# Side-chain changes in a minibinder against an archaeal YkgJ family protein

The target was a YkgJ family cysteine cluster protein from Archaea.

Target sequence: MQLSERDMKRIESLGYDRNDFSIEVDGIRVLRNVDGRCFFLKGGRCTIYENRPLGCRLYPVVYDVERKRAAVHDFCPSAEEVPVSKIKRVERTLIKHIKDIYGFIP

Starting binder sequence: GKTFEELLREELKKRFGLSDKEAKKVAEMFLKAFPKYRGSKKSEDRMREIISYYANSMTIEKDGGTVTFWLKV

Predicted starting complex, target first:
């Protein structure tokens, strides 16, 4: 999960050190994993759920690099379909988030 | 030494079971989206680290002989 500076500051405001919960890869801050699981996952629960990174809030809406649009990443047979109208409503937020992370739209 | 594209194609084939043709297509899409890596001056070890990291953020979709990827951000 990539983190914007806004995400970093929000999590830091909870009392966490950014070097404990994130690593930097080629100028991009990314949420650290412990044993292949999110740093904040404890007992099957996110310990910062109310302040989780924006990418976690938008899931299952993800970025389609080829079309440069929001799309739904959901292959679970029992999952509810996300309506197209909801995808369009969150797309602006997703695109802004991507620009905040990378400095451009990939 | 190997280029970023060559290392990226290797990782895509290894991690996602892509054919040579599929890995070439995904790598081209990636480098179009992230052009700064086309002429990377980083060491091979550093490029592999970056590539592994982006691969963790990818989901690859195959549909009727086409291939695309999604980026989780």
């Amino acid at each position: 999960m990539q983190l914007s500076e806004r995400d970093m500051k929000r999590i830091e405001s909870l009392g966490y050190d950014r070097n404990d919960f994130s690593i930097e890869v080629d100028g991009i801050r990314v949420l650290r994993n412990v044993d292949g699981r999110c740093f904040f996952l404890k007992g099957g629960r996110c310990t910062i759920y109310e302040n989780r990174p924006l990418g976690c809030r938008l899931y299952p809406v993800v970025y389609d690099v080829e079309r440069k649009r929001a799309a739904v990443h959901d292959f679970c047979p029992s999952a509810e379909e996300v309506p197209v109208s909801k995808i369009k409503r969150v797309e602006r937020t997703l695109i802004k988030h991507i620009k905040d992370i990378y400095g451009f739209i990939p | 030494g190997k280029t970023f594209e060559e290392l990226l194609r290797e990782e895509l084939k290894k991690r996602f079971g892509l054919s040579d043709k599929e890995a070439k297509k995904v790598a081209e899409m990636f480098l179009k989206a992230f052009p700064k890596y086309r002429g990377s001056k980083k060491s091979e070890d550093r490029m592999r680290e970056i590539i592994s990291y982006y691969a963790n953020s990818m989901t690859i979709e195959k549909d009727g002989g086409t291939v695309t990827f999604w980026l989780k951000v």

All structures and binding effects described here were computed, not measured.

## 1. E61Y+L71I

The binder's Glu61, in strand 1, became tyrosine, and Leu71, in strand 2, became isoleucine. Neither had assignable contacts, because the starting design could not be placed reliably on the target. The mutant scored below the start and was dropped. Its placement was also uncertain, leaving no structural explanation.

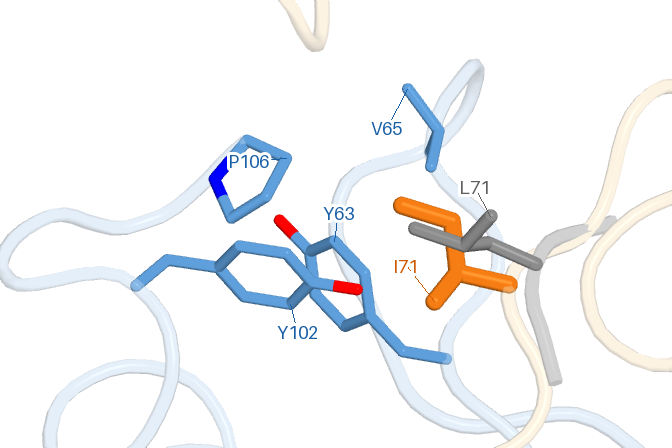
L71I, with the old side chain in gray, the new one in orange, and target residues Tyr63, Val65, Tyr102 and Pro106 in blue. Dashes in these pictures mark polar contacts in a single prediction; some don't hold up in repeat predictions, and the text doesn't count them.

## 2. V73F

Phenylalanine replaced the starting design's last residue, Val73, whose partners were likewise undefined. The result was a predicted loss, so valine stayed. With no dependable binding geometry, the cause could not be traced.

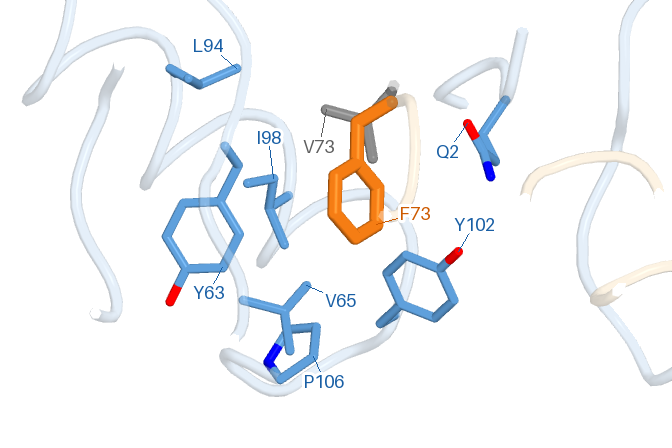
V73F, shown with target residues including Gln2, Leu94, Ile98 and Tyr102.

## 3. T59V

Thr59, in binder strand 1 and without assignable contacts, became valine. This mutant scored far above the start and became the best design so far. The binder now took a defined position, with Val59 against the target's His73. Exchanging a hydroxyl for a methyl preserved the branched shape that suits a strand, and probably made the side chain easier to bury.

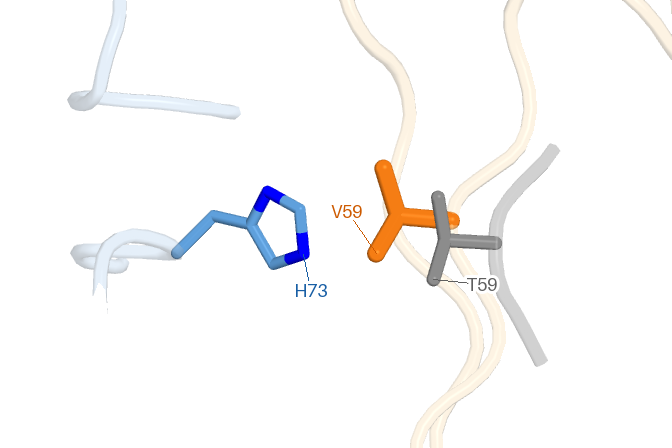
T59V beside the target's His73.

## 4. R46H+V73T

Histidine replaced Arg46 in binder helix 3, which grazed the target's Asp26. Threonine replaced Val73, which lay against target residues His97 and Ile98 and made a backbone hydrogen bond to His97. The modelled interface deteriorated sharply, and neither change was kept.

Thr73 touched the target's Ile98 and Ile101 but lacked the hydrogen bond. Binder Leu71 gained target Tyr102, while binder Trp70 lost target Asp64, Ala71 and His73. A hydroxyl may have been unwelcome among isoleucines, although R46H could have shared the blame.

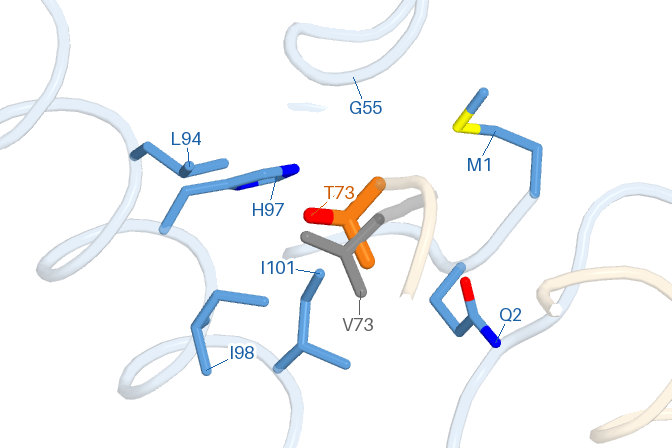
V73T among target residues including His97, Ile98 and Ile101.

## 5. M29N+T68N

Asparagine replaced both Met29 in binder helix 2, which brushed the target's Val65 and Glu66, and Thr68 in strand 2, which just reached the target's Asp64. The mutant scored about level with the best design so far and was not adopted. Asn29 only skimmed target Glu66, whereas Asn68 hydrogen-bonded to both acidic residues. Those bonds may merely have replaced bonds to water.

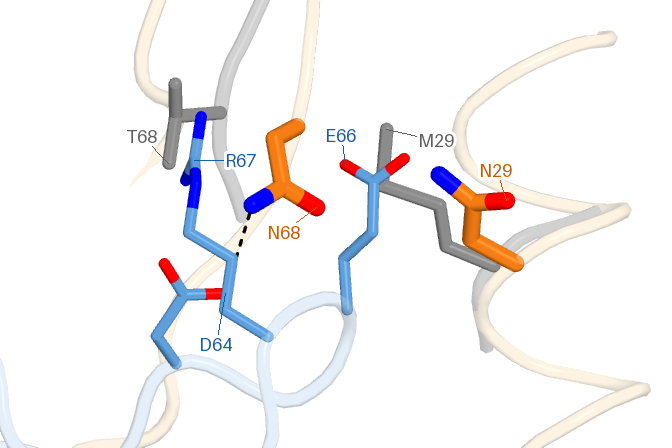
M29N+T68N with the target's Asp64, Glu66 and Arg67.

## 6. Y37W

Tyr37, a binder loop residue that rested on the target's Asp26 and hydrogen-bonded to it, became tryptophan. No clear gain or loss was predicted, and tyrosine remained. Trp37 kept the packing without the bond. Binder Trp70 picked up target Val72, while binder Ile50 and Val73 stopped packing against target Asp26 and His97, respectively. The tyrosine's hydrogen bond appeared dispensable.

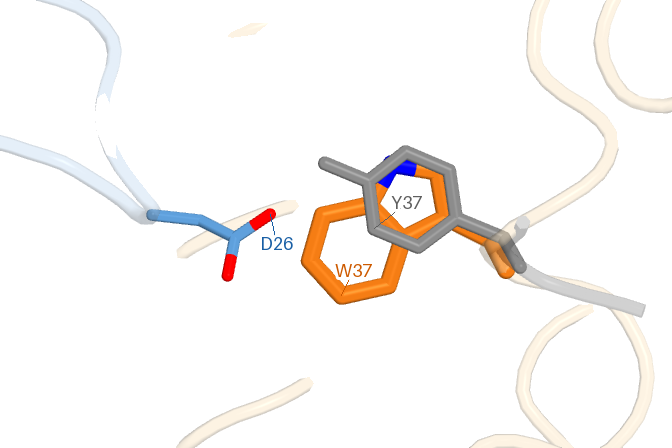
Y37W next to the target's Asp26.

## 7. A33I

Ala33, in binder helix 2, sat against the target's Pro106 and was changed to isoleucine. The predicted loss was large, and alanine was retained. The mutant could no longer be positioned with confidence, suggesting that a bulky, branched side chain did not fit where a methyl group had.

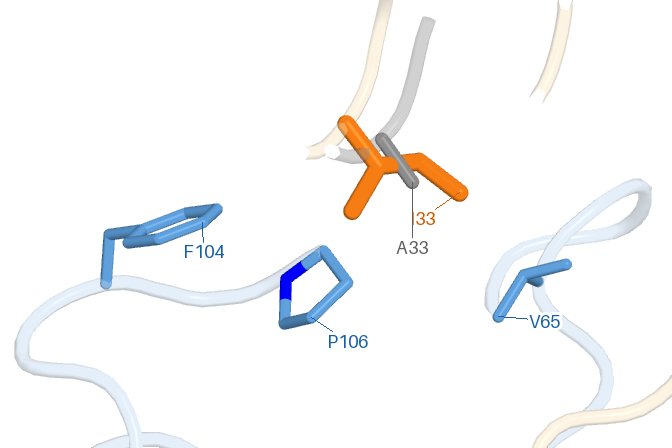
A33I with the target's Val65, Phe104 and Pro106.

## 8. Y53W+F69L

Tryptophan replaced Tyr53 in binder helix 3, which covered the target's Ile23, Val25 and Val30. Leucine replaced Phe69 in strand 2, which touched the target's Val65. The modelled interface improved, and both changes were carried forward.

Trp53 retained target Val25 and Val30. Leu69 still touched target Val65 and added a backbone-to-backbone hydrogen bond with it, although binder Leu71 lost its packing against target Tyr63. The smaller leucine may have let the backbones approach, but neither change was tested alone.

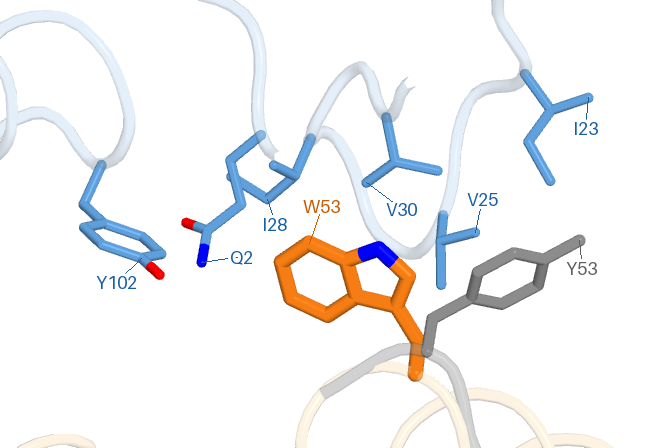
Y53W with target residues including Ile23, Val25, Ile28 and Val30.

## 9. V73A

The binder's Val73, in contact with the target's His97 and Ile98, was trimmed to alanine. The mutant scored about the same as the best design so far, which stood. Ala73 gave up the packing but preserved the backbone hydrogen bond to His97, hinting that this bond mattered more than side-chain bulk.

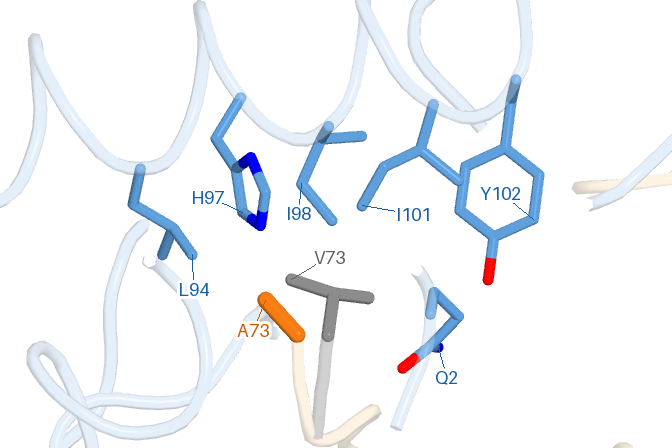
V73A with target residues including Leu94, His97, Ile98 and Ile101.

## 10. L71M

Methionine replaced the binder's Leu71, which paired its backbone with the target's Tyr63 and leaned on the target's Val65. The modelled interface was essentially unchanged, and leucine stayed. Met71 reproduced both interactions, as might be expected of a flexible, nonpolar side chain of similar volume.

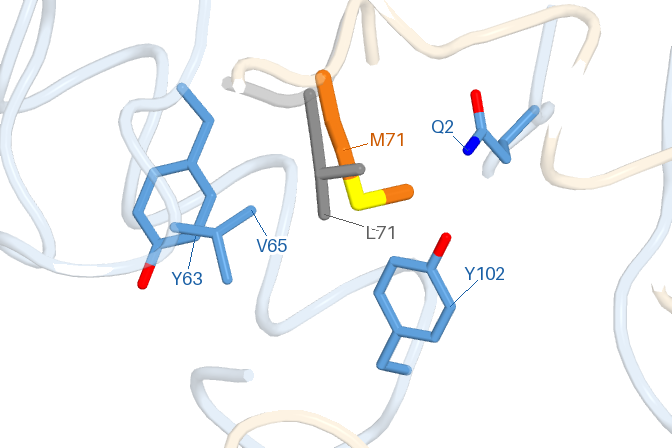
L71M with the target's Gln2, Tyr63, Val65 and Tyr102.

## 11. W53M+W70Y

The binder's Trp53, lying on target Val25 and Val30, became methionine. Tyrosine replaced Trp70 in strand 2, which spanned target Val62, Tyr63, Asp64, Ala71 and His73 and hydrogen-bonded to Asp64. The pair brought a predicted gain and became the best design so far.

Met53 added target Ile28, while Tyr70 gave up His73 and the hydrogen bond. Binder residues Glu49, Leu71 and Val73 gained packing against target Val25, Tyr63 and Ile101, respectively. Removing two bulky indoles perhaps let the surfaces settle closer, though the credit could not be divided.

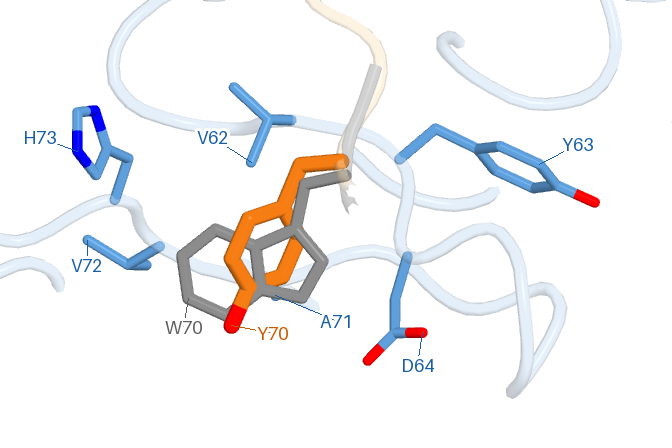
W70Y with the target's Val62, Tyr63, Asp64, Ala71, Val72 and His73.

## 12. M53L+V73F

Leucine replaced the binder's Met53, which contacted target Val25, Ile28 and Val30. Phenylalanine replaced Val73, which touched target Gln2, Ile98 and Ile101 and made the backbone bond to His97. This mutant scored below the best design so far and was set aside.

Leu53 kept the same partners. Phe73 touched more of the target but lost the hydrogen bond, and binder Leu71 and Lys72 no longer packed against target Tyr63 and Tyr59, respectively. The ring may have displaced the binder's tail, consistent with the loss from V73F alone.

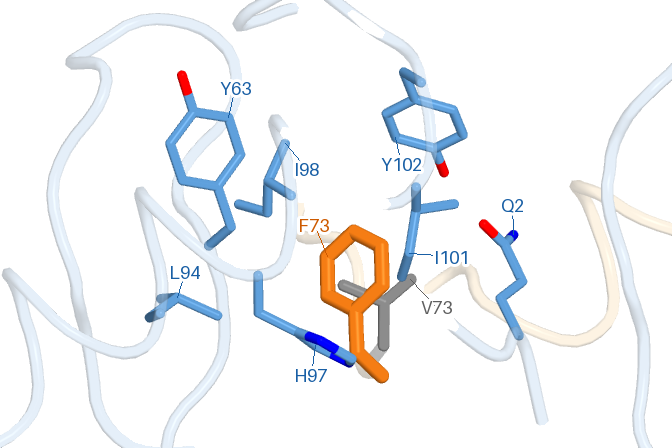
V73F among target residues including Leu94, His97, Ile98, Ile101 and Tyr102.

## 13. I50Y+L71Y

Tyrosines replaced Ile50 in binder helix 3, which touched target Asp26, and Leu71, which lay against target Tyr63 and Val65. A large predicted loss followed, and the pair was discarded. Tyr50 added target Val25 and Tyr71 kept leucine's contacts, but the salt bridge from binder Lys42 to target Asp26 disappeared. These contacts alone did not reveal which change was costly.

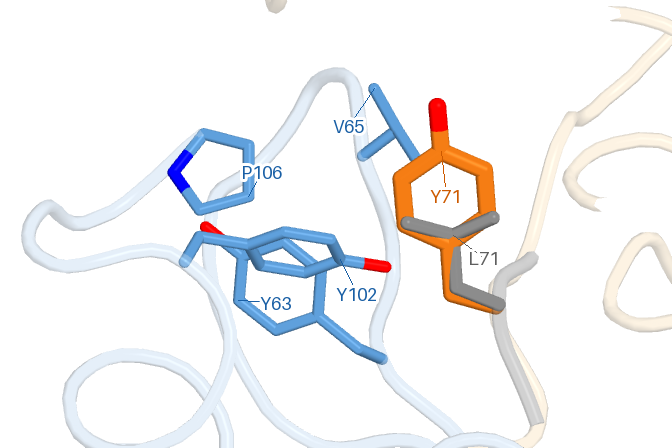
L71Y with the target's Tyr63, Val65, Tyr102 and Pro106.

## 14. L69R

The binder's Leu69, which met the target's Val65 through both packing and a backbone hydrogen bond, became arginine. The modelled interface deteriorated, so leucine was kept. Arg69 still touched Val65, but the bond was gone. A long, charged side chain probably sat poorly beside valine and disturbed the backbone pairing.

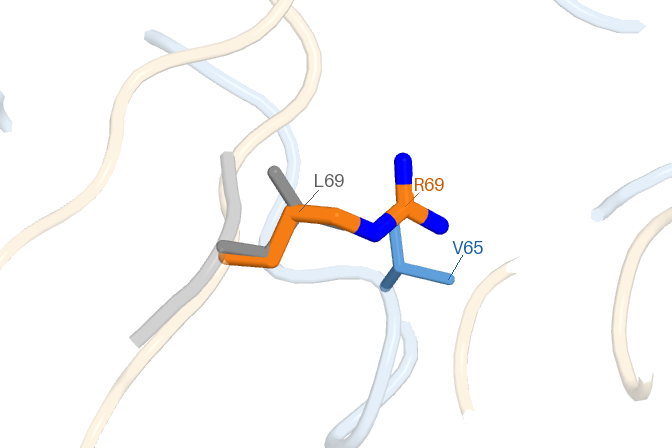
L69R beside the target's Val65.

## 15. I50Y+T68H

The binder's Ile50, against target Asp26, again became tyrosine, while Thr68, in marginal contact with target Asp64, became histidine. The predicted effect was negligible, and neither was adopted.

Tyr50 touched target Val25 and Asp26, and His68 grazed target Glu66. Binder Lys42 again lost its salt bridge, this time without evident cost. Unless His68 compensated, L71Y was the likelier source of the loss in mutant 13.

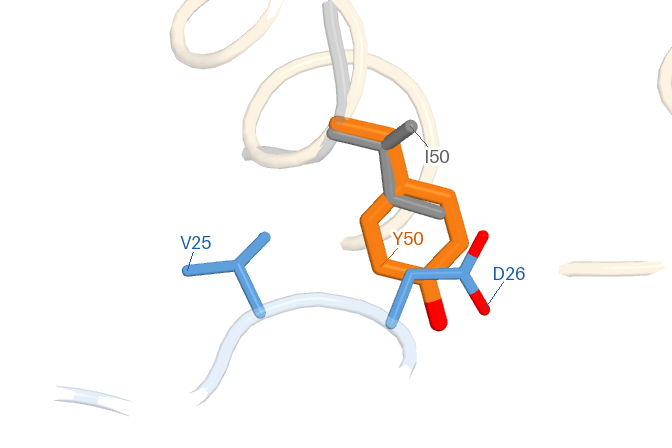
I50Y with the target's Val25 and Asp26.

## 16. M53Y+L71F

The binder's Met53, on target Val25, Ile28 and Val30, reverted to tyrosine, and Leu71, on target Tyr63 and Val65, became phenylalanine. Scoring below the best design so far, the mutant was dropped.

Tyr53 traded target Ile28 for Ile23, and Phe71 kept the backbone bond to Tyr63 but no longer packed against it. Binder Glu49 lost target Val25, and binder Val73 lost target Gln2 and Ile101. Either ring could have held the surfaces apart.

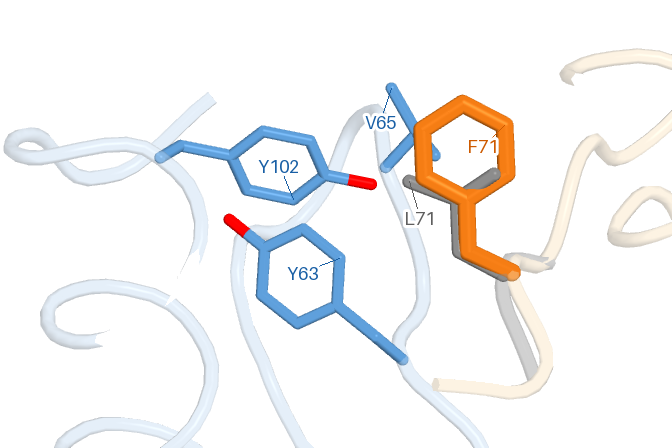
L71F with the target's Tyr63, Val65 and Tyr102.

## 17. A33V+L71F

Valine replaced the binder's Ala33, next to target Pro106, and phenylalanine again replaced Leu71, next to target Tyr63 and Val65. The modelled interface deteriorated greatly, and both changes were rejected. Val33 additionally reached target Val65, while Phe71 retained leucine's contacts. Lost contacts therefore offered no explanation, but the result for A33I suggested crowding at position 33, possibly compounded by the ring at 71.

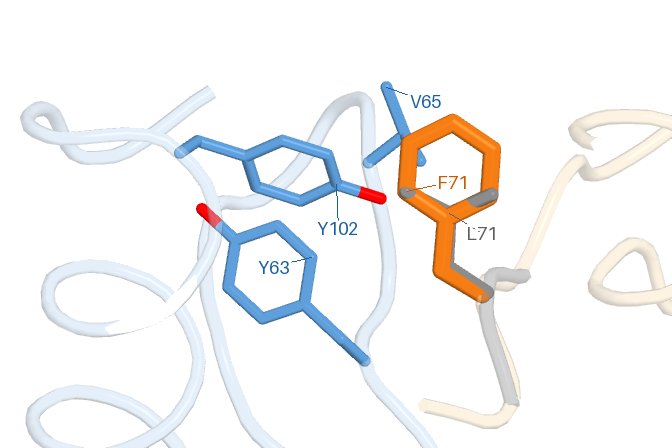
L71F alongside target residues Tyr63, Val65 and Tyr102.

## 18. R46K+Y54R

In binder helix 3, Arg46, which had no persistent partner, became lysine, and Tyr54, which rested on target Tyr102, became arginine. The mutant scored far below the best design so far and was not kept.

Lys46 remained unengaged, while Arg54 left Tyr102 to touch target Val25 and form a salt bridge with target Asp26. Binder helix 2 gained contacts with target Val65 and Glu66, but binder Phe34 lost target Phe104 and Pro106, and binder Lys42 lost its salt bridge. The new charge pairs probably could not repay the lost aromatic packing, although Y54R was not isolated.

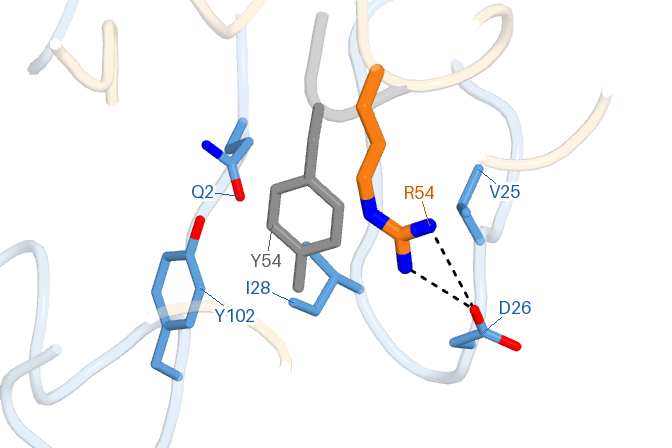
Y54R with target residues including Val25, Asp26 and Tyr102.

## 19. E49D

Glu49, in binder helix 3 and against the target's Val25, was shortened to aspartate. The modelled interface neither improved nor deteriorated appreciably, and glutamate stayed. Asp49 scarcely reached Val25, suggesting that this contact contributed little.

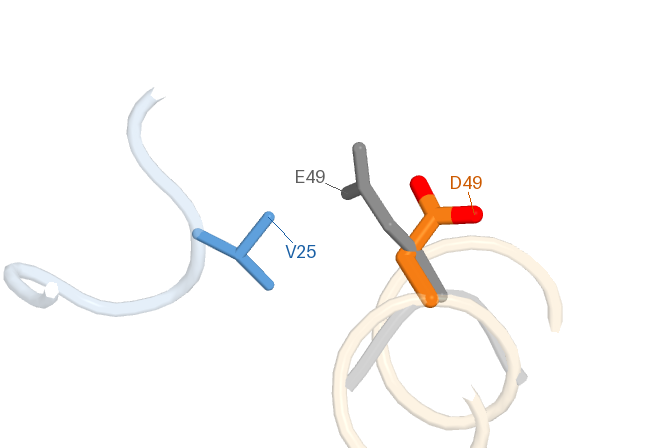
E49D beside the target's Val25.

## The best design and what the predictions favored

Mutant 11 was best overall. It carried Y53M+T59V+F69L+W70Y relative to the start, scored far above it, and had a confidently predicted interface.

Final binder sequence: GKTFEELLREELKKRFGLSDKEAKKVAEMFLKAFPKYRGSKKSEDRMREIISMYANSMVIEKDGGTVTLYLKV

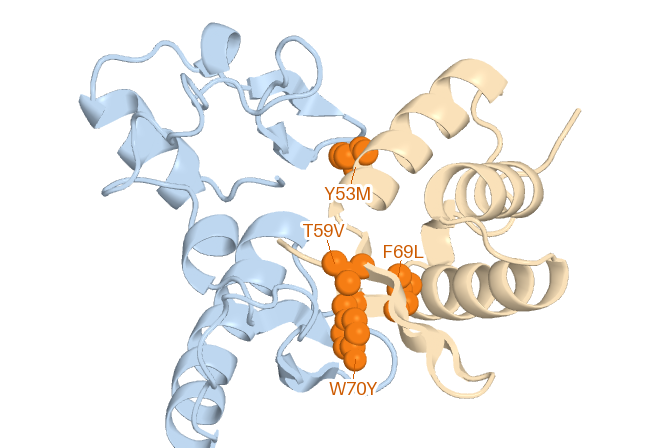
The final complex, with the target in pale blue, the binder in pale orange, and side chains that differ from the start as orange spheres.

The predictions favored nonpolar side chains of moderate size around a set of backbone hydrogen bonds. Valine at binder position 59, facing target His73, gave the clearest single gain. Leucines at 69 and 71 supported backbone pairing with target Val65 and Tyr63, and methionine also served at 71. At 73, valine or alanine preserved the bond to target His97.

Methionine at 53, over target Val25, Ile28 and Val30, and tyrosine at 70, across target Val62 to Asp64, were favored as a pair. The target patch of Tyr102, Phe104 and Pro106 was best met by a small Ala33 together with aromatic Phe34 and Tyr54, though Phe34 was never varied. Binder Lys36, Tyr37 and Lys42 supplied polar partners for target Asp26, but the bonds from the last two each appeared expendable.

The predictions disfavored branched bulk at 33, arginine at 69 and phenylalanine at 73. On the evidence of paired changes only, they also disfavored rings at 71, arginine at 54 and threonine at 73. Extra side-chain hydrogen bonds and salt bridges seemed to count for less than a close, uncrowded fit.